# Side-chain chemistry at a nanobody interface with the UPF0235 protein GL267_00605

An exposed β-sheet poses a mixed chemical problem, because a binder that covers its nonpolar side chains must also accommodate the polar and charged groups beside them. The site considered here, on the UPF0235 protein GL267_00605 from Acidithiobacillus, is such a surface, formed by strands and an adjoining loop. All structures and binding outcomes described below are computational predictions, and none comes from an assay.

Target sequence: MLPPYLRLQGDGLYLRVHVQPGAKADEITGCHGDALKIRLRARAMEGAANTALSAFLCATLHLRNSQITLVQGESARTKVLWIRAASTRTRSQLAEYATPSYPNPVHRKIR

Starting nanobody sequence: EVQLVESGGGVVQPGGSLRLSCVASRIIISDNIMAWYRQTPGNQRDWLATIAPGGIIDYADSVKGRFTVSRDNAKNTVYLQMNSLRPEDTALYYCRDKTNDYWGQGTLVTVSS

Folding the sequences together gives this model.
Amino acid sequence: MLPPYLRLQGDGLYLRVHVQPGAKADEITGCHGDALKIRLRARAMEGAANTALSAFLCATLHLRNSQITLVQGESARTKVLWIRAASTRTRSQLAEYATPSYPNPVHRKIR
Amino acid sequence: EVQLVESGGGVVQPGGSLRLSCVASRIIISDNIMAWYRQTPGNQRDWLATIAPGGIIDYADSVKGRFTVSRDNAKNTVYLQMNSLRPEDTALYYCRDKTNDYWGQGTLVTVSS
Repeated sequence: MLPPYLRLQGDGLYLRVHVQPGAKADEITGCHGDALKIRLRARAMEGAANTALSAFLCATLHLRNSQITLVQGESARTKVLWIRAASTRTRSQLAEYATPSYPNPVHRKIR
Repeated sequence: EVQLVESGGGVVQPGGSLRLSCVASRIIISDNIMAWYRQTPGNQRDWLATIAPGGIIDYADSVKGRFTVSRDNAKNTVYLQMNSLRPEDTALYYCRDKTNDYWGQGTLVTVSS
């Protein structure tokens, strides 16, 4: 069962994201509705967010630039990307972001 | 070698319609993310529309409601139907394979009285 932000298509997948530009760091911060929320340092203007989004995802998911293509939301915060030749490992990695992290002081800090 | 050949450009009066075609060779358009762009002299190419596998389609706000992108997989062809044309739609129109980063040569559209 895939999270709502992933959809299999052929031998690849579509990834729905919600981009928050102008953040202090590039990071995936969990779900935002039916999208994966991604914060980017890049600003919203001049298309910089789209370039930064692709670069961040390639670095995070260990993809080549040729494997990821923006297909929807060119000028919107909610975007869809195509990831071609997405391995089972890449799909599993992406699905893990939907798992809630519960704070646990005992596991996080041994006193 | 991959070739994308646009056609269907021409001169049309304001309010008119044109259908552009992009015939692809050496790629299968139904497996690829295809897009239309246009360019006026002295400016960068502007994205207009994208069509992707699984029925995903997107449009620039400037053409939404007037332009329709489609494909015919049997003919390996992508179309851009342009309705309610205006003088500001005058441009060189390009087809692109976004997946593999190939461009066509362009077809000229002139909207003029």

Residues are numbered sequentially along each chain, without an antibody numbering scheme. The starting nanobody meets the target through I33 in CDR1, framework residue W47, much of CDR2 between T50 and D58, and K98 to N100 in CDR3. Each variant carries one mutation and is compared with the template, meaning the best design up to that point.

## CDR2 around target Y14

The first mutation is P to H at position 53, where the binder's proline contributes a backbone hydrogen bond to target Y14. Predicted affinity improves, and the variant becomes the template. Histidine keeps the backbone bond, adds a side-chain hydrogen bond to Y14 and lies against target Q9, Y14 and W82. These additions probably outweigh the loss of a backbone bond between binder G54 and target R7.

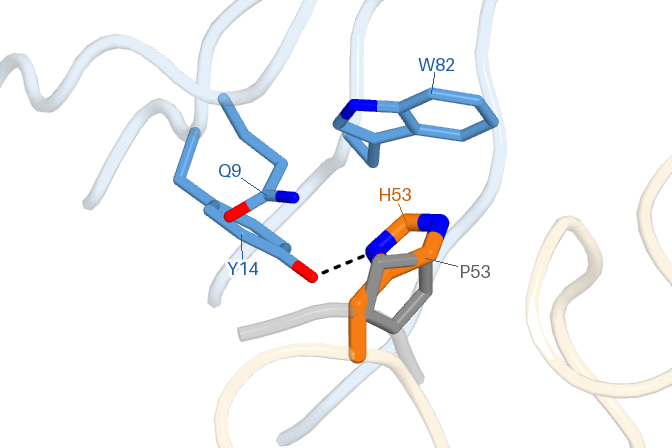
P to H at position 53 beside target Q9, Y14 and W82, with the old side chain in gray, the new one in orange and target residues in blue. In every panel, a dashed line is a polar contact in that particular model; only those that persist from model to model count as bonds in the text.

Binder I56 rests against target Y14, V71 and Q72. When I to R at position 56 is introduced into the template, predicted binding is greatly weakened. Arginine still touches Y14 and hydrogen-bonds to Q72, but it sits close to target R7 and R16, and binder I57 loses its backbone bond to Q72. Repulsion between like charges, together with poorer nonpolar contact, is the likely cause.

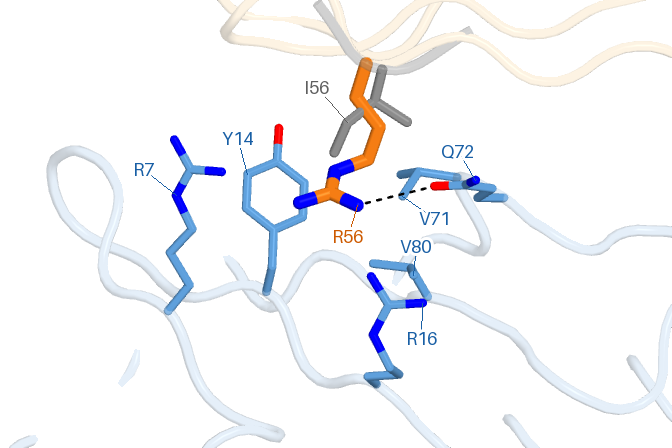
I to R at position 56, with target R7, Y14, R16, V71, Q72 and V80.

I to F at position 56 replaces the same isoleucine, over target Y14, V71 and Q72, with an aromatic ring. The mutation strengthens predicted binding and is carried forward. Phenylalanine keeps those contacts and also reaches target R7 and V80, which suggests that a broad ring covers this patch more fully. Binder G54 gains backbone bonds to target R7 and Y14, while binder H53 loses touch with target Q9.

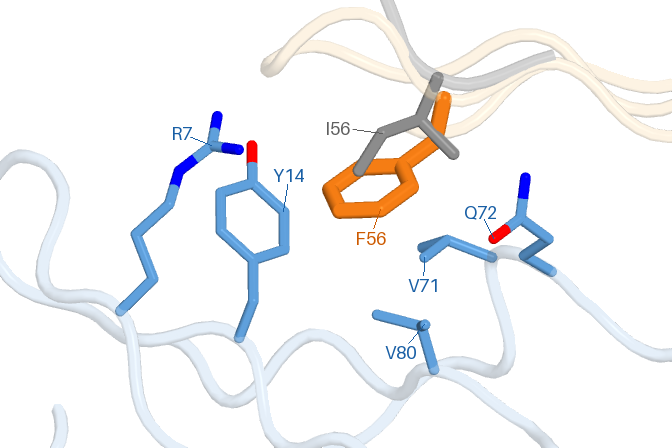
I to F at position 56, with target R7, Y14, V71, Q72 and V80.

## CDR3 near target L70 and E74

The template now carries H53 and F56. K to I at position 98 replaces a lysine that touches target T69, hydrogen-bonds to the backbone of L70 and forms a salt bridge with E74. Predicted affinity declines steeply. Isoleucine only grazes T69 and can make neither polar interaction, so the lysine's charged amine appears important. Binder T50 and F56 also lose contact with target V71 and Q72, respectively, and a new hydrogen bond from binder D61 to target S75 does not make up the difference.

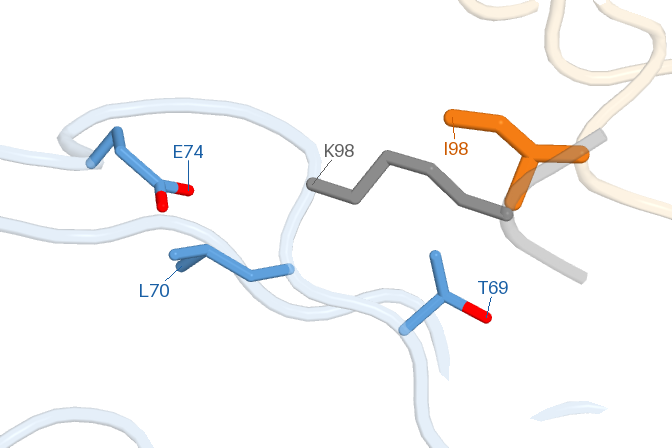
K to I at position 98, with target T69, L70 and E74.

## CDR2 along target V71 and Q72

Binder D58 lies against target Q72 and hydrogen-bonds to the backbone of G73 and E74. When D to P at position 58 is introduced, modelled binding is essentially unchanged, and the template keeps its aspartate. Proline retains only the Q72 contact. In the binder's framework, Y37 now touches and hydrogen-bonds to target E74, and W47 meets Q72. Meanwhile binder A52 leaves target V71, and the H53 side chain leaves target Y14. The gains and losses may roughly cancel.

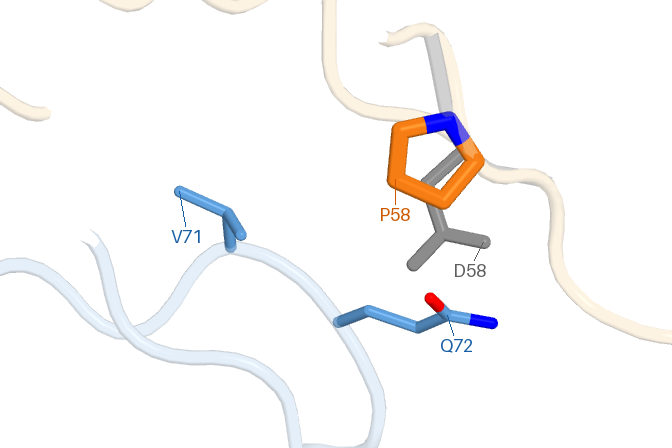
D to P at position 58 near target V71 and Q72, with the old binder laid onto the new pose.

F to L at position 56 substitutes a branched aliphatic group for the ring that spans target R7, Y14, V71, Q72 and V80. The mutation weakens predicted binding. Leucine reaches only Y14, and binder G54 loses its backbone bonds to R7 and Y14, although binder H53 regains target Q9. Hydrophobic character alone seems unable to replace the ring's breadth.

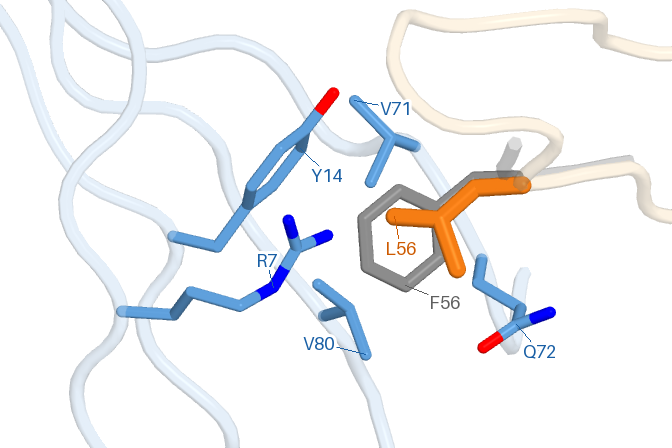
F to L at position 56, with target R7, Y14, V71, Q72 and V80.

D to Y at position 58 puts a ring where aspartate touches target Q72 and bonds to the G73 and E74 backbone. Computed affinity falls far below that of the template. Tyrosine contacts target V71, Q72 and V80 without those hydrogen bonds, and the binder shifts on the target. Contacts elsewhere change just as they do with proline, so the penalty may come from accommodating the bulky ring.

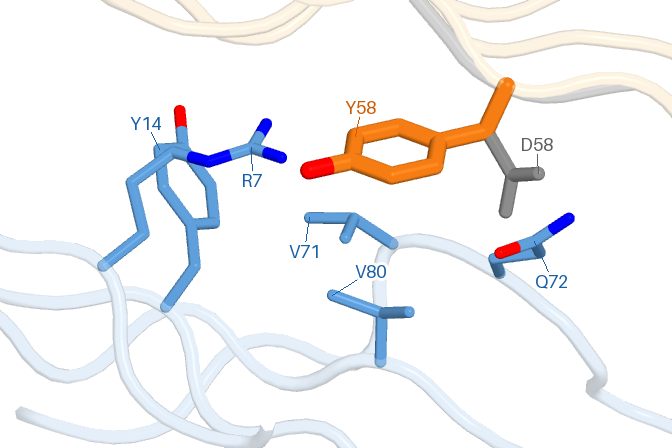
D to Y at position 58 near target R7, Y14, V71, Q72 and V80, with the old binder laid onto the new pose.

## CDR1 and CDR2 near target W82

In CDR1, binder I33 sits against target T69, V71 and W82. When I to F at position 33 is introduced, predicted binding is much weaker. The binder can no longer be placed reliably, so new contacts cannot be assigned. The ring may be too large for the space that isoleucine occupies.

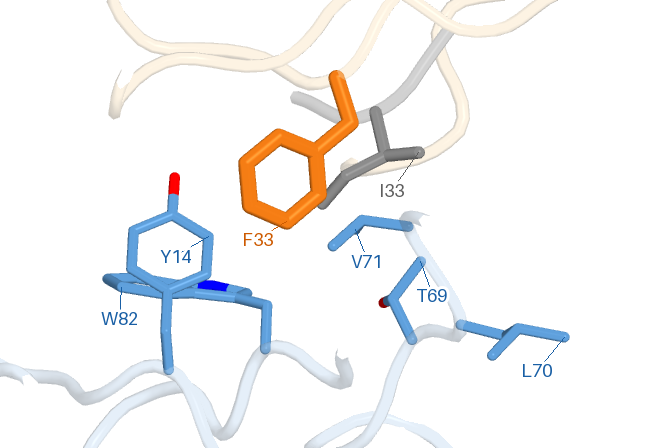
I to F at position 33, with target Y14, T69, L70, V71 and W82.

H to Y at position 53 enlarges a residue that touches target Y14 and W82 and bonds to Y14 through both backbone and side chain. The mutation greatly weakens predicted binding. Tyrosine keeps the ring contacts and the backbone bond, but its side-chain hydrogen bond goes to W82. Binder T50, K98 and T99 lose their contacts with target V71, T69 and R84, respectively, suggesting that the longer side chain disturbs the fit well beyond its own position.

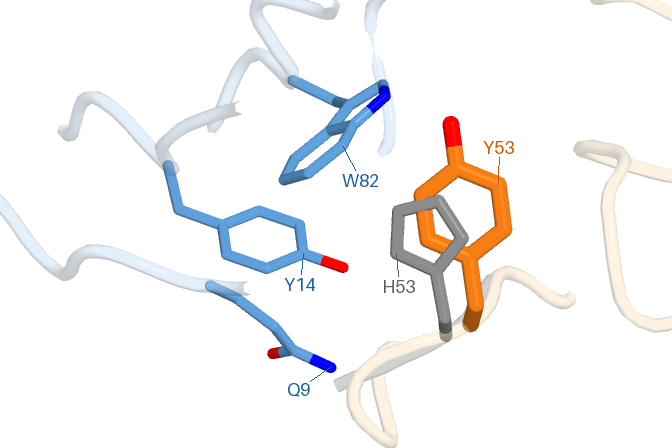
H to Y at position 53, with target Q9, Y14 and W82.

H to V at position 53 instead places a small, branched side chain where histidine meets target Y14 and W82. Predicted affinity drops sharply, and no dependable arrangement of the complex emerges. Valine lacks histidine's hydrogen-bonding ring, but so does the original proline, so branching next to the backbone may be an additional liability.

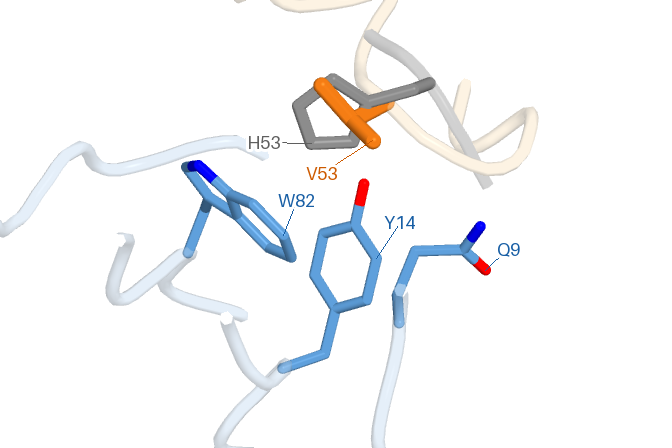
H to V at position 53, with target Q9, Y14 and W82.

## The CDR2 face over target V71

Binder A52 touches target V71 with its methyl group. When A to V at position 52 is introduced, modelled binding is severely weakened. The variant's position on the target is uncertain, but a plausible inference is that this spot has no room for additional methyl groups.

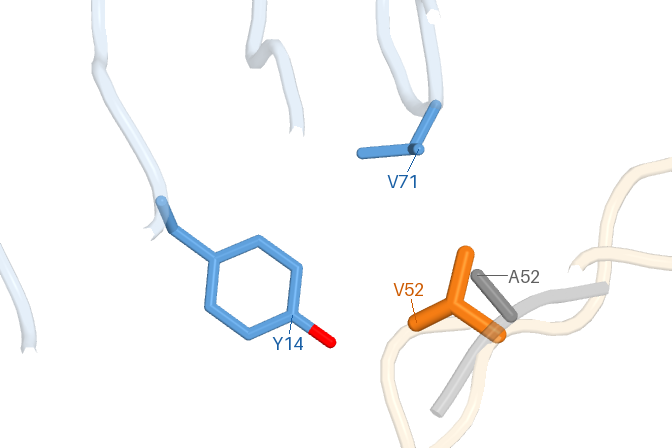
A to V at position 52, with target Y14 and V71.

D to S at position 58 exchanges the carboxylate that lies by target Q72 and bonds to the G73 and E74 backbone for a hydroxyl. The mutation strongly weakens predicted binding. Serine keeps the Q72 contact and bonds to the backbone of target V71 instead. The changes elsewhere match those of the tolerated proline variant, so the contacts do not explain why serine fares so much worse.

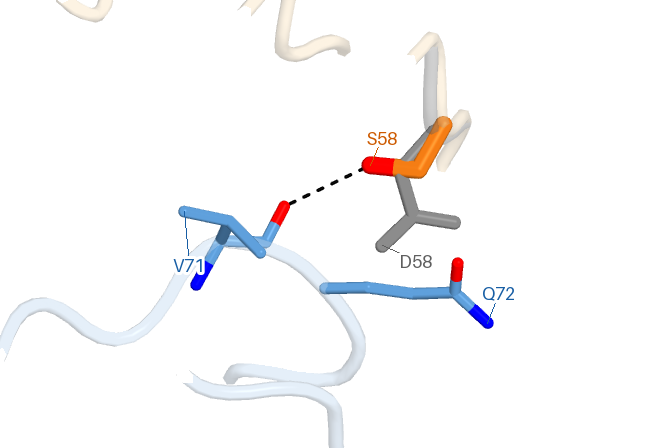
D to S at position 58 near target V71 and Q72, with the old binder laid onto the new pose.

F to Y at position 56 adds a hydroxyl to the ring covering target R7, Y14, V71, Q72 and V80. Predicted affinity shows no real departure from the template, which retains phenylalanine. Tyrosine preserves all these contacts except R7, consistent with the aromatic ring being the useful feature.

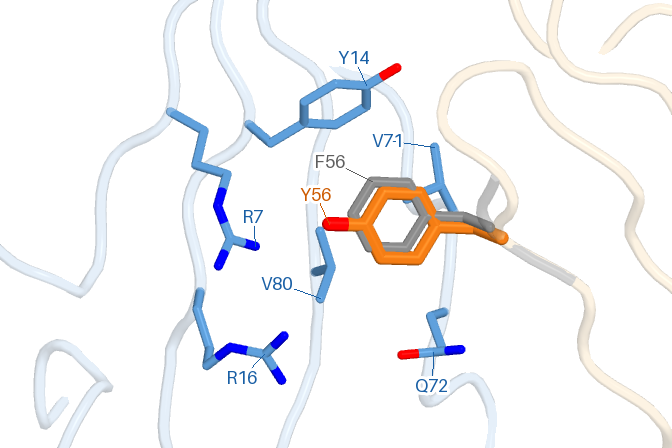
F to Y at position 56, with target R7, Y14, R16, V71, Q72 and V80.

When A to K at position 52 replaces the methyl against target V71 with a long, charged side chain, computed binding is greatly weakened. As with valine, the complex cannot be modelled with confidence. The two replacements differ in chemistry but are both larger than alanine, which points to crowding, perhaps compounded here by burial of a charge.

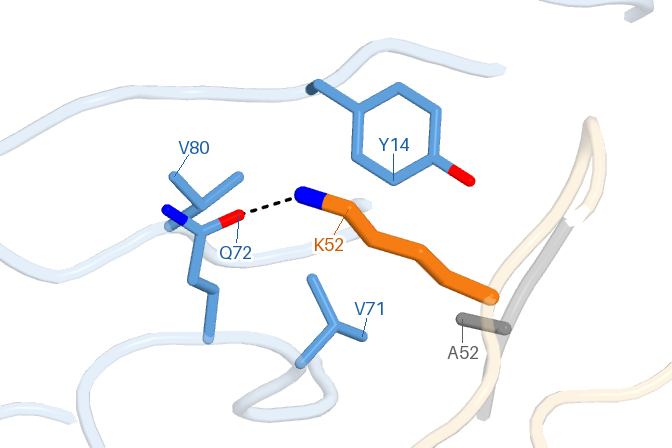
A to K at position 52, with target Y14, V71, Q72 and V80.

## Loops facing target R84 and R7

In CDR3, binder T99 rests against target R84. T to V at position 99 leaves predicted binding about the same and is not carried forward. Valine, similar in shape, maintains that contact, although binder N100 loses its hydrogen bond to R84. Neither that bond nor the threonine hydroxyl appears essential.

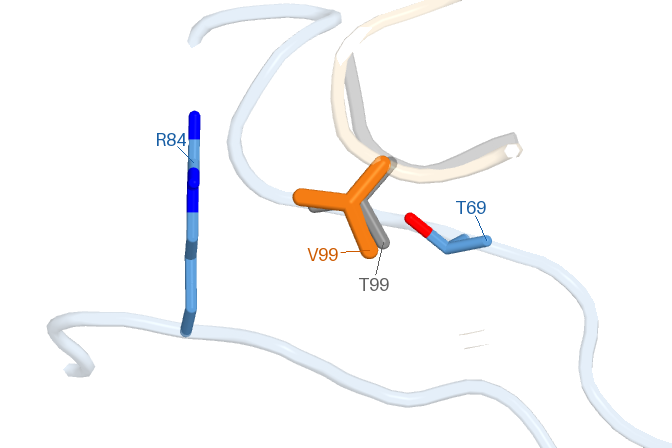
T to V at position 99, with target T69 and R84.

G to F at position 54 adds a large side chain to a CDR2 residue whose backbone hydrogen-bonds to target R7 and Y14. Predicted affinity shows a large decline. The ring touches target R7, Q9 and Y14, but the backbone bonds disappear. Glycine probably permits a close approach or a loop conformation that phenylalanine cannot.

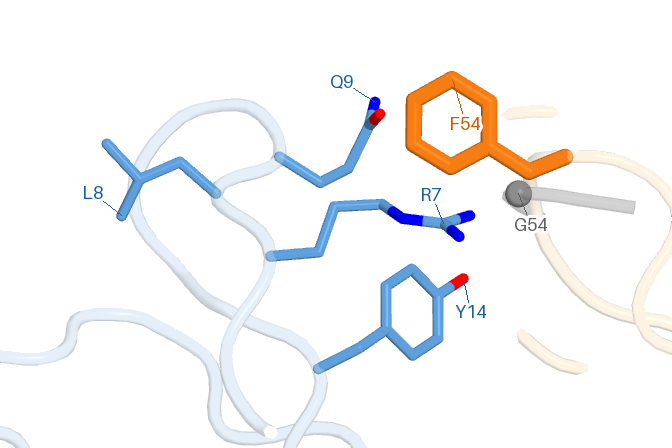
G to F at position 54, with target R7, L8, Q9 and Y14.

## The interface as a whole

The best design combines P to H at position 53 with I to F at position 56. Its predicted binding is far better than that of the starting nanobody, and its interface is modelled with confidence.

Final nanobody sequence: EVQLVESGGGVVQPGGSLRLSCVASRIIISDNIMAWYRQTPGNQRDWLATIAHGGFIDYADSVKGRFTVSRDNAKNTVYLQMNSLRPEDTALYYCRDKTNDYWGQGTLVTVSS

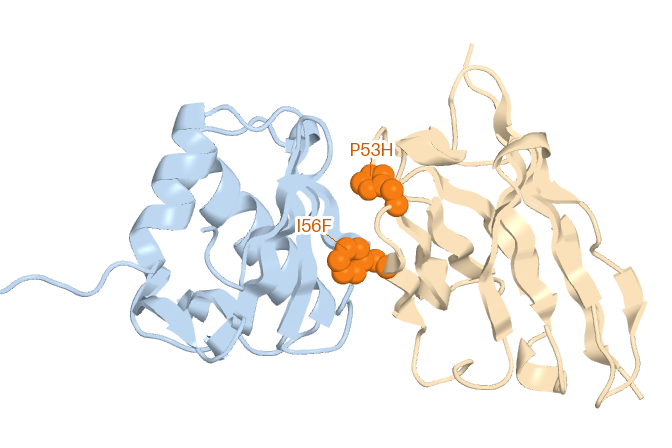
The whole final complex, with the target in pale blue, the binder in pale orange and the side chains that differ from the start, H53 and F56, as orange spheres.

The predictions favor a binder whose CDR2 fits closely over target Y14, V71 and Q72. Binder position 56 is best served by an aromatic ring, either phenylalanine or tyrosine. Aliphatic residues do less well there, and a positive charge near target R7 and R16 should be avoided. Position 53 favors histidine, which lies against target Y14 and W82 and hydrogen-bonds to Y14, over proline, valine or tyrosine.

Around these rings, the predictions favor keeping alanine at binder position 52, glycine at 54 and isoleucine at 33, since every enlargement tried there is costly. Toward the target's loop, they favor lysine at 98 to pair with target E74, and aspartate or proline at 58 over serine or tyrosine. Position 99 accepts threonine or valine. Added bulk is thus expected to help only where it extends contact with the target without unseating the rest of the interface.